Interface substitutions in an antibody Fv directed at a YbjN domain-containing protein

The target is a YbjN domain-containing protein: MYTDASPLTADELRVVLDQLHYQVERLEEDRFSIVYTTGLKASLVTYGEPSKLRSLQLRAGFTGFNRIELRHINTWNRRYRFSKAYLDGDNDPVLEFDLWLEGASPELIMTFVREFEDSCNLFFSYIRMIDAELVE

The starting Fv, numbered sequentially along each chain, is: VH: EVQLVESGGGLVQPGGSLKLSCAASGFTFRFYLMNWVRQAPGKGLEWVARIFKIAGEYDTYYADSVKDRFTISRDDSKNTAYLQMNNLKTEDTAVYYCARLNLLSNLALDYWGQGTLVTVSS VL: QTVVTQEPSLTVSPGGTVTLTCGSSTGAVTTGNYANWVQQKPGQAPRGLIGSTSSRLSGTPARFSGSLLGGKAALTLSGVQPEDEAEYYCLLSDKTHLVFGGGTKLTVL

The predicted pose of the binder on its target:
Amino acid sequence: MYTDASPLTADELRVVLDQLHYQVERLEEDRFSIVYTTGLKASLVTYGEPSKLRSLQLRAGFTGFNRIELRHINTWNRRYRFSKAYLDGDNDPVLEFDLWLEGASPELIMTFVREFEDSCNLFFSYIRMIDAELVE
Amino acid sequence: EVQLVESGGGLVQPGGSLKLSCAASGFTFRFYLMNWVRQAPGKGLEWVARIFKIAGEYDTYYADSVKDRFTISRDDSKNTAYLQMNNLKTEDTAVYYCARLNLLSNLALDYWGQGTLVTVSS
Amino acid sequence: QTVVTQEPSLTVSPGGTVTLTCGSSTGAVTTGNYANWVQQKPGQAPRGLIGSTSSRLSGTPARFSGSLLGGKAALTLSGVQPEDEAEYYCLLSDKTHLVFGGGTKLTVL
Repeated sequence: MYTDASPLTADELRVVLDQLHYQVERLEEDRFSIVYTTGLKASLVTYGEPSKLRSLQLRAGFTGFNRIELRHINTWNRRYRFSKAYLDGDNDPVLEFDLWLEGASPELIMTFVREFEDSCNLFFSYIRMIDAELVE
Repeated sequence: EVQLVESGGGLVQPGGSLKLSCAASGFTFRFYLMNWVRQAPGKGLEWVARIFKIAGEYDTYYADSVKDRFTISRDDSKNTAYLQMNNLKTEDTAVYYCARLNLLSNLALDYWGQGTLVTVSS
Repeated sequence: QTVVTQEPSLTVSPGGTVTLTCGSSTGAVTTGNYANWVQQKPGQAPRGLIGSTSSRLSGTPARFSGSLLGGKAALTLSGVQPEDEAEYYCLLSDKTHLVFGGGTKLTVL
């Protein structure tokens, strides 16, 4: 039995996101805000035309951390799969997930969003340990 | 509801060994740093050890008084933390508590177990 | 080895105000020491009250407040109740170690 995954539209993406029971708001043609259960805000950006999306990026920024260095970011990226971590122009830690939509199911998209919450919680715990000097 | 339940305490001779368990329920265990804290009879609280899985590795630290004799561990699939105590001394006699440290909010030891008594005596 | 110092005992009348302090041998206590306050009543397990210097935990009565005062962590009880009679421990983060103070026995009479 063949399953043909039609191109995902931005309106169809919104329907998928609504099933996750997070607070979701579409802020721009290509951008959604997601508020996770912990209160963490994530930005979901779509790439491609609204009628044929090509990829998604989830992004979360973490402010108020003063002791996070590039070596800590490198350790995270070396040890954790799927995410990309970096310091932005203000030296604030950032975590991102990316997903190609070719062949993606609604269930894969929901997994992508849920797994980002899990990764954000682990990343926050990681940078909190460093900033609080609970590790060397 | 958050619960921490210690077990494995008892009477042991000096030089002996015991392994304590802390069974956790009611929260996502892997997000929390787990601690052992002890209280000798009539004395104050003493931090013993802590563990967190960070960046794929277990990060462990010990009080100087127990270093090289005690080993903290955890099994996140069983929601359980452990304290292996070797070469026990009479000064290790105490009630042993497990407590979680909330990294996601206020860096507090916010929930404690009821404790398990370890008595090291001839 | 860091030593965390608390008053051994304090007394307060019901309805009164008392401040418990928590000092470090390594220098002034700052927000970077993430001071915790823990209550223990006789025969009971400890209970967390305050974390990160001033953040009340769920279930902590509003009469408990945490602060930094004169280079020490401070726990202030305003409008003390008889059930507040307990031992109060301060916990400071010192690098990789957590260090308890000796505890303050609070008597309400």

All structures and binding outcomes described here are computed predictions rather than measurements.

The first variant combines heavy Arg30Leu with heavy Leu107Thr, and predicted affinity falls sharply relative to the starting design. Originally, heavy Arg30 in CDR-H1 forms a salt bridge with target Asp118, while heavy Leu107 in CDR-H3 rests against target Arg128. Leucine cannot pair with a carboxylate, and threonine offers less nonpolar surface. Either loss could matter, but the variant cannot be placed reliably on the target. The starting design remains the incumbent.

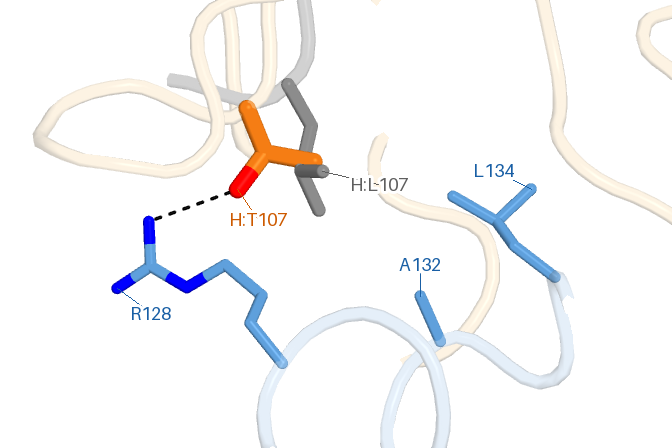
Heavy Leu107Thr, with the old side chain in gray, the new one in orange, and target Arg128, Ala132 and Leu134 in blue. The close-ups each come from a single predicted structure, whose polar contacts are dashed; only those that persist from model to model count as bonds in the text.

With heavy Leu103Asn and light Thr96Ser, computed binding goes down steeply. In the incumbent, heavy Leu103 lies against target Ser125 and Met129 and hydrogen-bonds through its backbone to target Arg128, while light Thr96 in CDR-L3 meets target Val135 and Glu136. Both substitutions remove nonpolar surface, a plausible cost, although the modelled complex is too uncertain to show new contacts. Neither is kept.

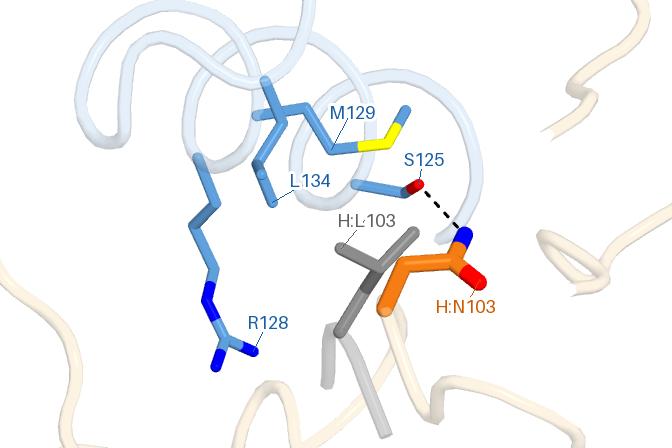
Heavy Leu103Asn beside target Ser125, Arg128, Met129 and Leu134.

Pairing heavy Phe31Tyr with heavy Asp59Met is expected to enhance affinity greatly. Tyrosine preserves the ring's contacts with target Asp118, Asn121 and Leu122 and adds a hydrogen bond to Asp118. In CDR-H2, heavy Asp59 only grazes target Met129, Leu134 and Val135, whereas methionine settles against Val135, probably suiting this hydrophobic patch better than a charge does. Heavy Ile54 also reaches target Val135. The contributions cannot be separated, and both substitutions enter the incumbent.

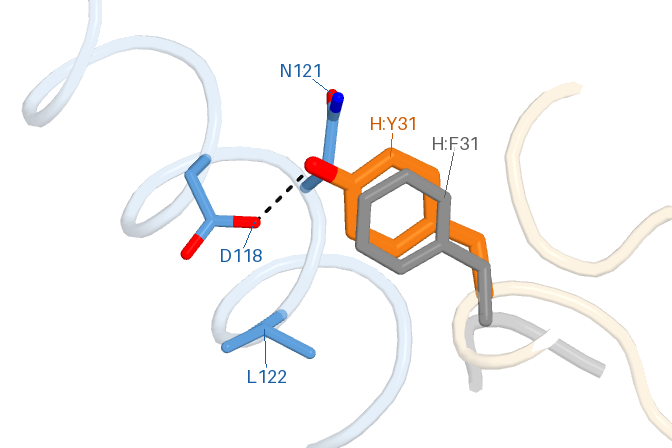
Heavy Phe31Tyr with target Asp118, Asn121 and Leu122.

When heavy Ala55Ser accompanies light Ser93Gly, predicted affinity falls far below the incumbent's. The backbone of heavy Ala55 hydrogen-bonds to target Arg79 and Tyr80; serine still touches both residues but loses those bonds. Glycine gives up the faint contact of light Ser93 with target Leu134, and heavy Ile54 trades target Val135 for Tyr80. A less favorable seating of CDR-H2 may be responsible, as may a more flexible CDR-L3. The pair is dropped.

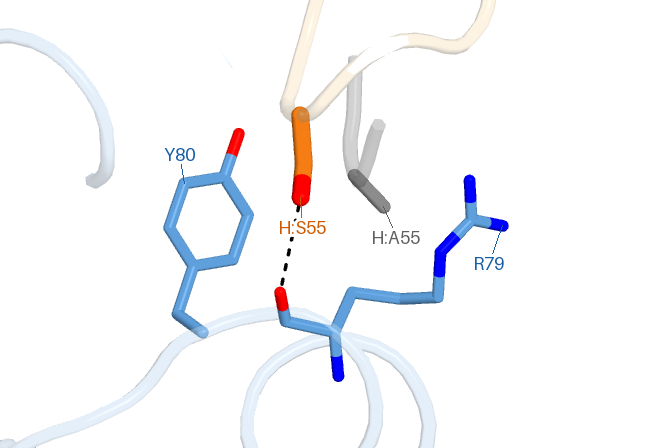
Heavy Ala55Ser near target Arg79 and Tyr80, with the old binder superimposed on the new pose.

Heavy Met59Val together with heavy Leu107Asp is expected to reduce affinity severely. The replaced residues contact target Val135 and Arg128, respectively, and no dependable arrangement emerges for the variant. Although aspartate might seem a natural partner for arginine, position 107 may need a larger side chain to lie along it. Valine may also lack methionine's reach. The incumbent stands.

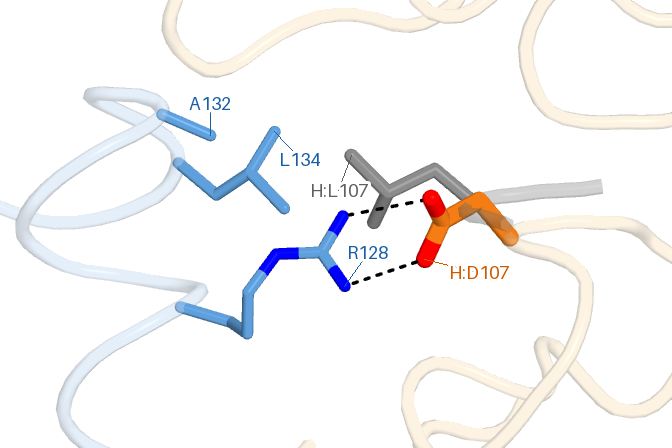
Heavy Leu107Asp with target Arg128, Ala132 and Leu134.

For heavy Lys53Asn with light Thr96Val, computed binding goes up. Heavy Lys53 has no consistent partner, but the shorter, neutral asparagine hydrogen-bonds to target Ser125. Light Val96 keeps the contact with target Glu136 while losing that with Val135. Nearby, heavy Phe52 gains contact with target Leu134 and Val135, and heavy Arg50 loses its hydrogen bond to the target Leu134 backbone. The asparagine's bond is one possible source of the gain among these shifts, and both substitutions are carried forward.

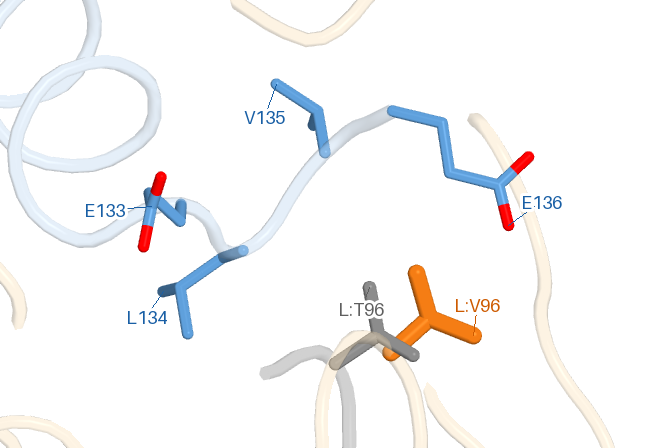
Light Thr96Val alongside target Glu133, Leu134, Val135 and Glu136.

Heavy Glu57Ile and light Lys95Leu are introduced together, and predicted affinity falls. Isoleucine still touches target Arg79 but cannot reproduce the salt bridge made by heavy Glu57. Light residue 95 merely brushes the target loop around Glu133 in either form. The lost charge pair is a likely cause, though the bond between heavy Asn53 and target Ser125 also disappears. The variant is set aside.

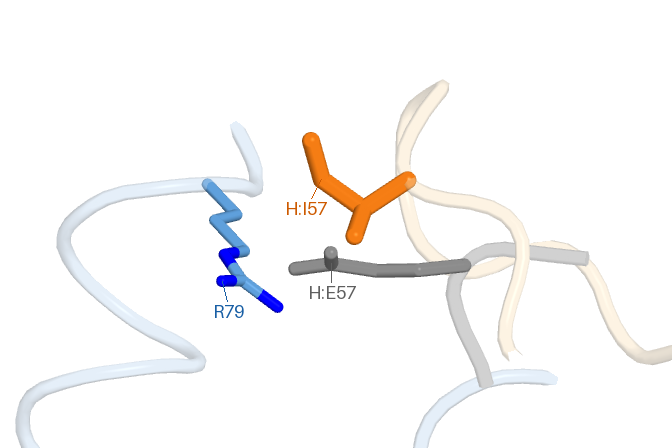
Heavy Glu57Ile next to target Arg79.

The single substitution heavy Phe52Gln is expected to enhance affinity. Phenylalanine lies against target Met129, Leu134 and Val135; glutamine retains the Met129 contact and hydrogen-bonds to the Leu134 backbone. Heavy Arg50 regains its own bond to that backbone, while heavy Tyr61 and Leu104 pick up target Glu136 and Asn121, respectively. Despite its hydrophobic side chains, this target loop appears to reward polar partners for its main chain. Heavy Gln52 joins the incumbent.

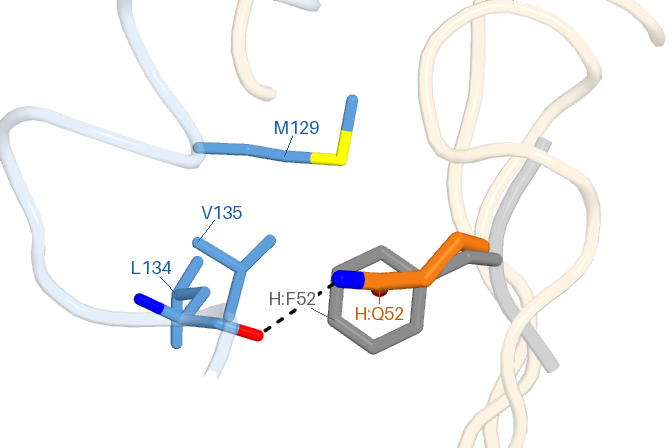
Heavy Phe52Gln with target Met129, Leu134 and Val135.

In a variant bearing heavy Arg30Thr, Ile54Val and Leu103Asn, computed binding goes down. Threonine forfeits the salt bridge to target Asp118, and valine, like the isoleucine it replaces, only skims target Tyr80 and Leu122. Heavy Asn103 keeps the backbone bond to target Arg128 and adds a hydrogen bond to Ser125, but loses leucine's packing against target Ser125, Arg128 and Met129. The new bond apparently cannot offset the combined losses, and the incumbent is retained.

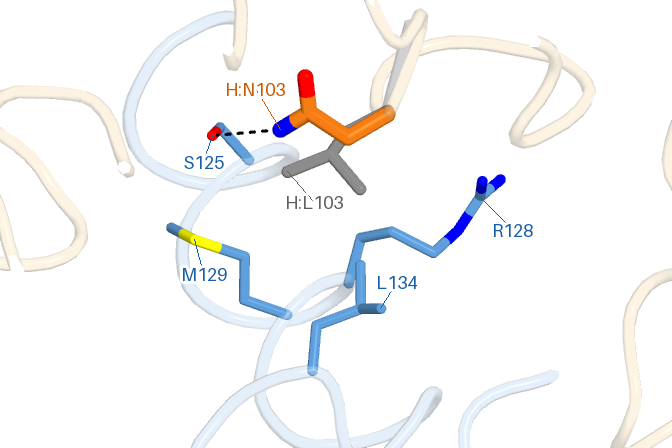
Heavy Leu103Asn among target Ser125, Arg128, Met129 and Leu134.

Combining heavy Leu33Ala with light His97Arg leaves predicted affinity about the same. Alanine loses leucine's contact with target Met129, and light residue 97 makes no lasting contact as either histidine or arginine. The heavy Leu33 contact thus seems dispensable, perhaps because heavy Gln52 and Leu103 also cover that methionine. Neither substitution is adopted.

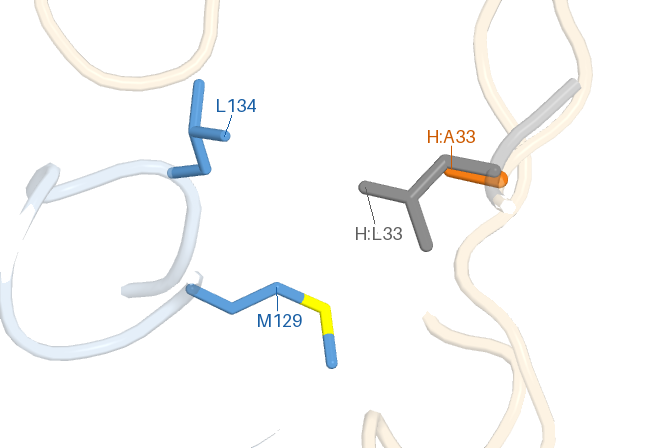
Heavy Leu33Ala near target Met129 and Leu134.

With heavy Leu103Tyr and light Tyr34Phe, computed binding is essentially unchanged. Heavy Tyr103 keeps the backbone bond to target Arg128 and the contact with Ser125. It exchanges packing against target Arg128 and Met129 for Asn121 and Phe124, and hydrogen-bonds to Asn121, which suggests an even trade. In CDR-L1, light residue 34 touches target Ala132 with or without its hydroxyl. The incumbent stays.

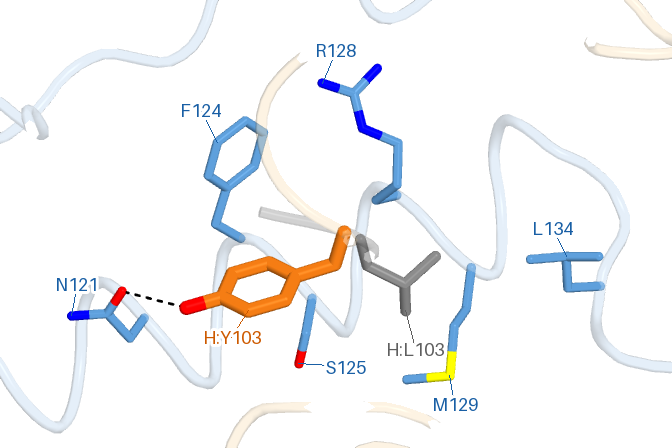
Heavy Leu103Tyr with target Asn121, Phe124, Ser125, Arg128, Met129 and Leu134.

Heavy Ile54Pro, heavy Leu107Tyr and light Ser93Phe are made together, and predicted affinity rises. Heavy Tyr107 maintains leucine's contact with target Arg128, adds a hydrogen bond to it and extends to target Ala132. Light Phe93 presses against target Leu134, which serine scarcely reaches, while heavy residue 54 remains peripheral. Heavy Leu103 also trades target Ser125 for Leu134, and light Lys95 meets target Glu133. The aromatic rings plausibly fill space where the target helix gives way to a loop, though neither is tested alone. All three substitutions pass into the incumbent.

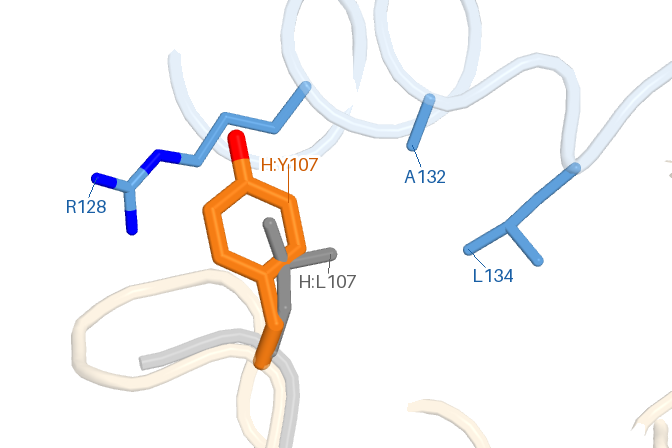
Heavy Leu107Tyr beside target Arg128, Ala132 and Leu134.

Light Val96Ser on its own is expected to leave affinity much as it is. Valine contacts target Leu134, Val135 and Glu136, whereas serine makes only glancing contact with this loop, so that packing appears to contribute little. This hints that heavy Leu103Asn is the costlier partner in its earlier pairing with light Thr96Ser, although the backgrounds differ. Valine is retained.

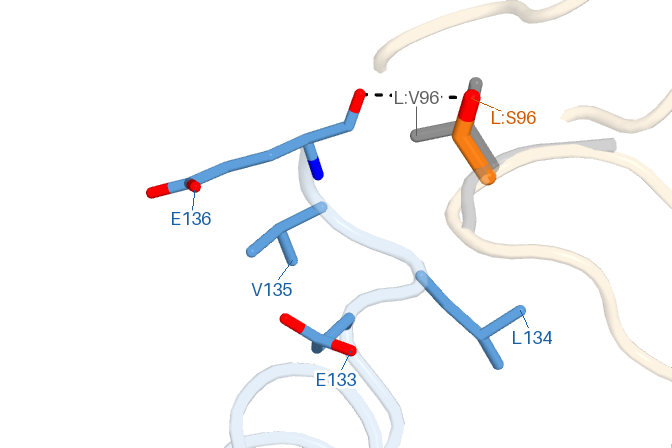
Light Val96Ser with target Glu133, Leu134, Val135 and Glu136.

When heavy Leu33Trp, Gly56Arg and Ser105Asp are combined, computed binding goes down sharply. In the incumbent, heavy Leu33 rests on target Met129, heavy Gly56 lies at that residue's edge, and the heavy Ser105 backbone hydrogen-bonds to target Arg128. Tryptophan and arginine might crowd the methionine, and aspartate might disturb CDR-H3, but no trustworthy model of the complex is available to distinguish these possibilities. None is carried forward.

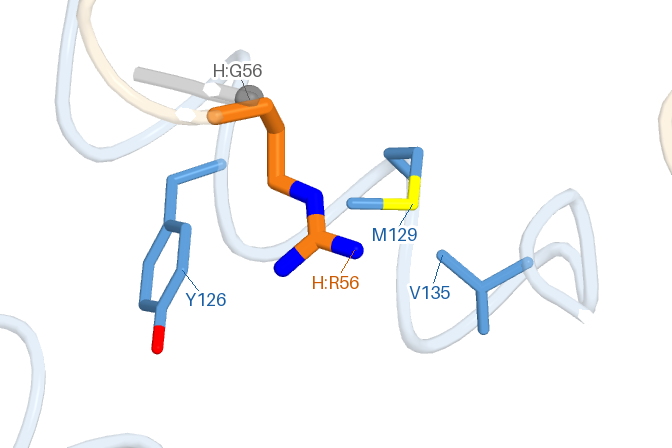
Heavy Gly56Arg near target Tyr126, Met129 and Val135.

The best design overall carries heavy Phe31Tyr, Phe52Gln, Lys53Asn, Ile54Pro, Asp59Met and Leu107Tyr, with light Ser93Phe and Thr96Val. Its interface is modelled with confidence, and its predicted affinity is far above that of the starting design.

Its sequence is: VH: EVQLVESGGGLVQPGGSLKLSCAASGFTFRYYLMNWVRQAPGKGLEWVARIQNPAGEYMTYYADSVKDRFTISRDDSKNTAYLQMNNLKTEDTAVYYCARLNLLSNYALDYWGQGTLVTVSS VL: QTVVTQEPSLTVSPGGTVTLTCGSSTGAVTTGNYANWVQQKPGQAPRGLIGSTSSRLSGTPARFSGSLLGGKAALTLSGVQPEDEAEYYCLLFDKVHLVFGGGTKLTVL

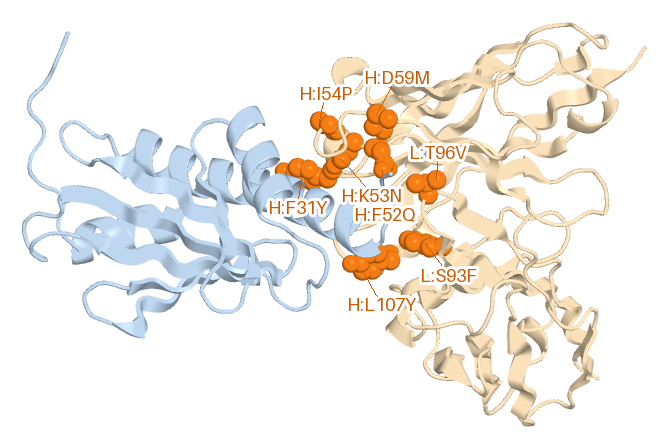
The final complex, with the target in pale blue, the binder in pale orange and side chains that differ from the start as orange spheres.

The predictions favor a binder that combines packing with polar bonds along the target helix from Asp118 to Ala132. Heavy Arg30 and Tyr31 engage target Asp118, heavy Asn53 bonds to target Ser125, and heavy Tyr107 joins the backbones of heavy residues 103 and 105 around target Arg128. Heavy position 103 suits a large side chain such as leucine or tyrosine. At the adjoining loop, the preferred designs offer heavy Arg50 and Gln52 to the target Leu134 backbone, with hydrophobic residues at light 93 and heavy 59. Target Arg79 and Tyr80 are met by the backbone of heavy Ala55, with acidic heavy Glu57 pairing with the arginine.

Heavy 33 and light 96 appear to tolerate smaller residues. The predictions disfavor variants that remove the salt bridges to target Asp118 or Arg79, put small polar residues at heavy 103 or 107, disturb the backbone bonds of heavy 55, or add bulk at heavy 33 and 56. Most of these preferences are inferred from combined substitutions, and only the gain from heavy Gln52 is isolated.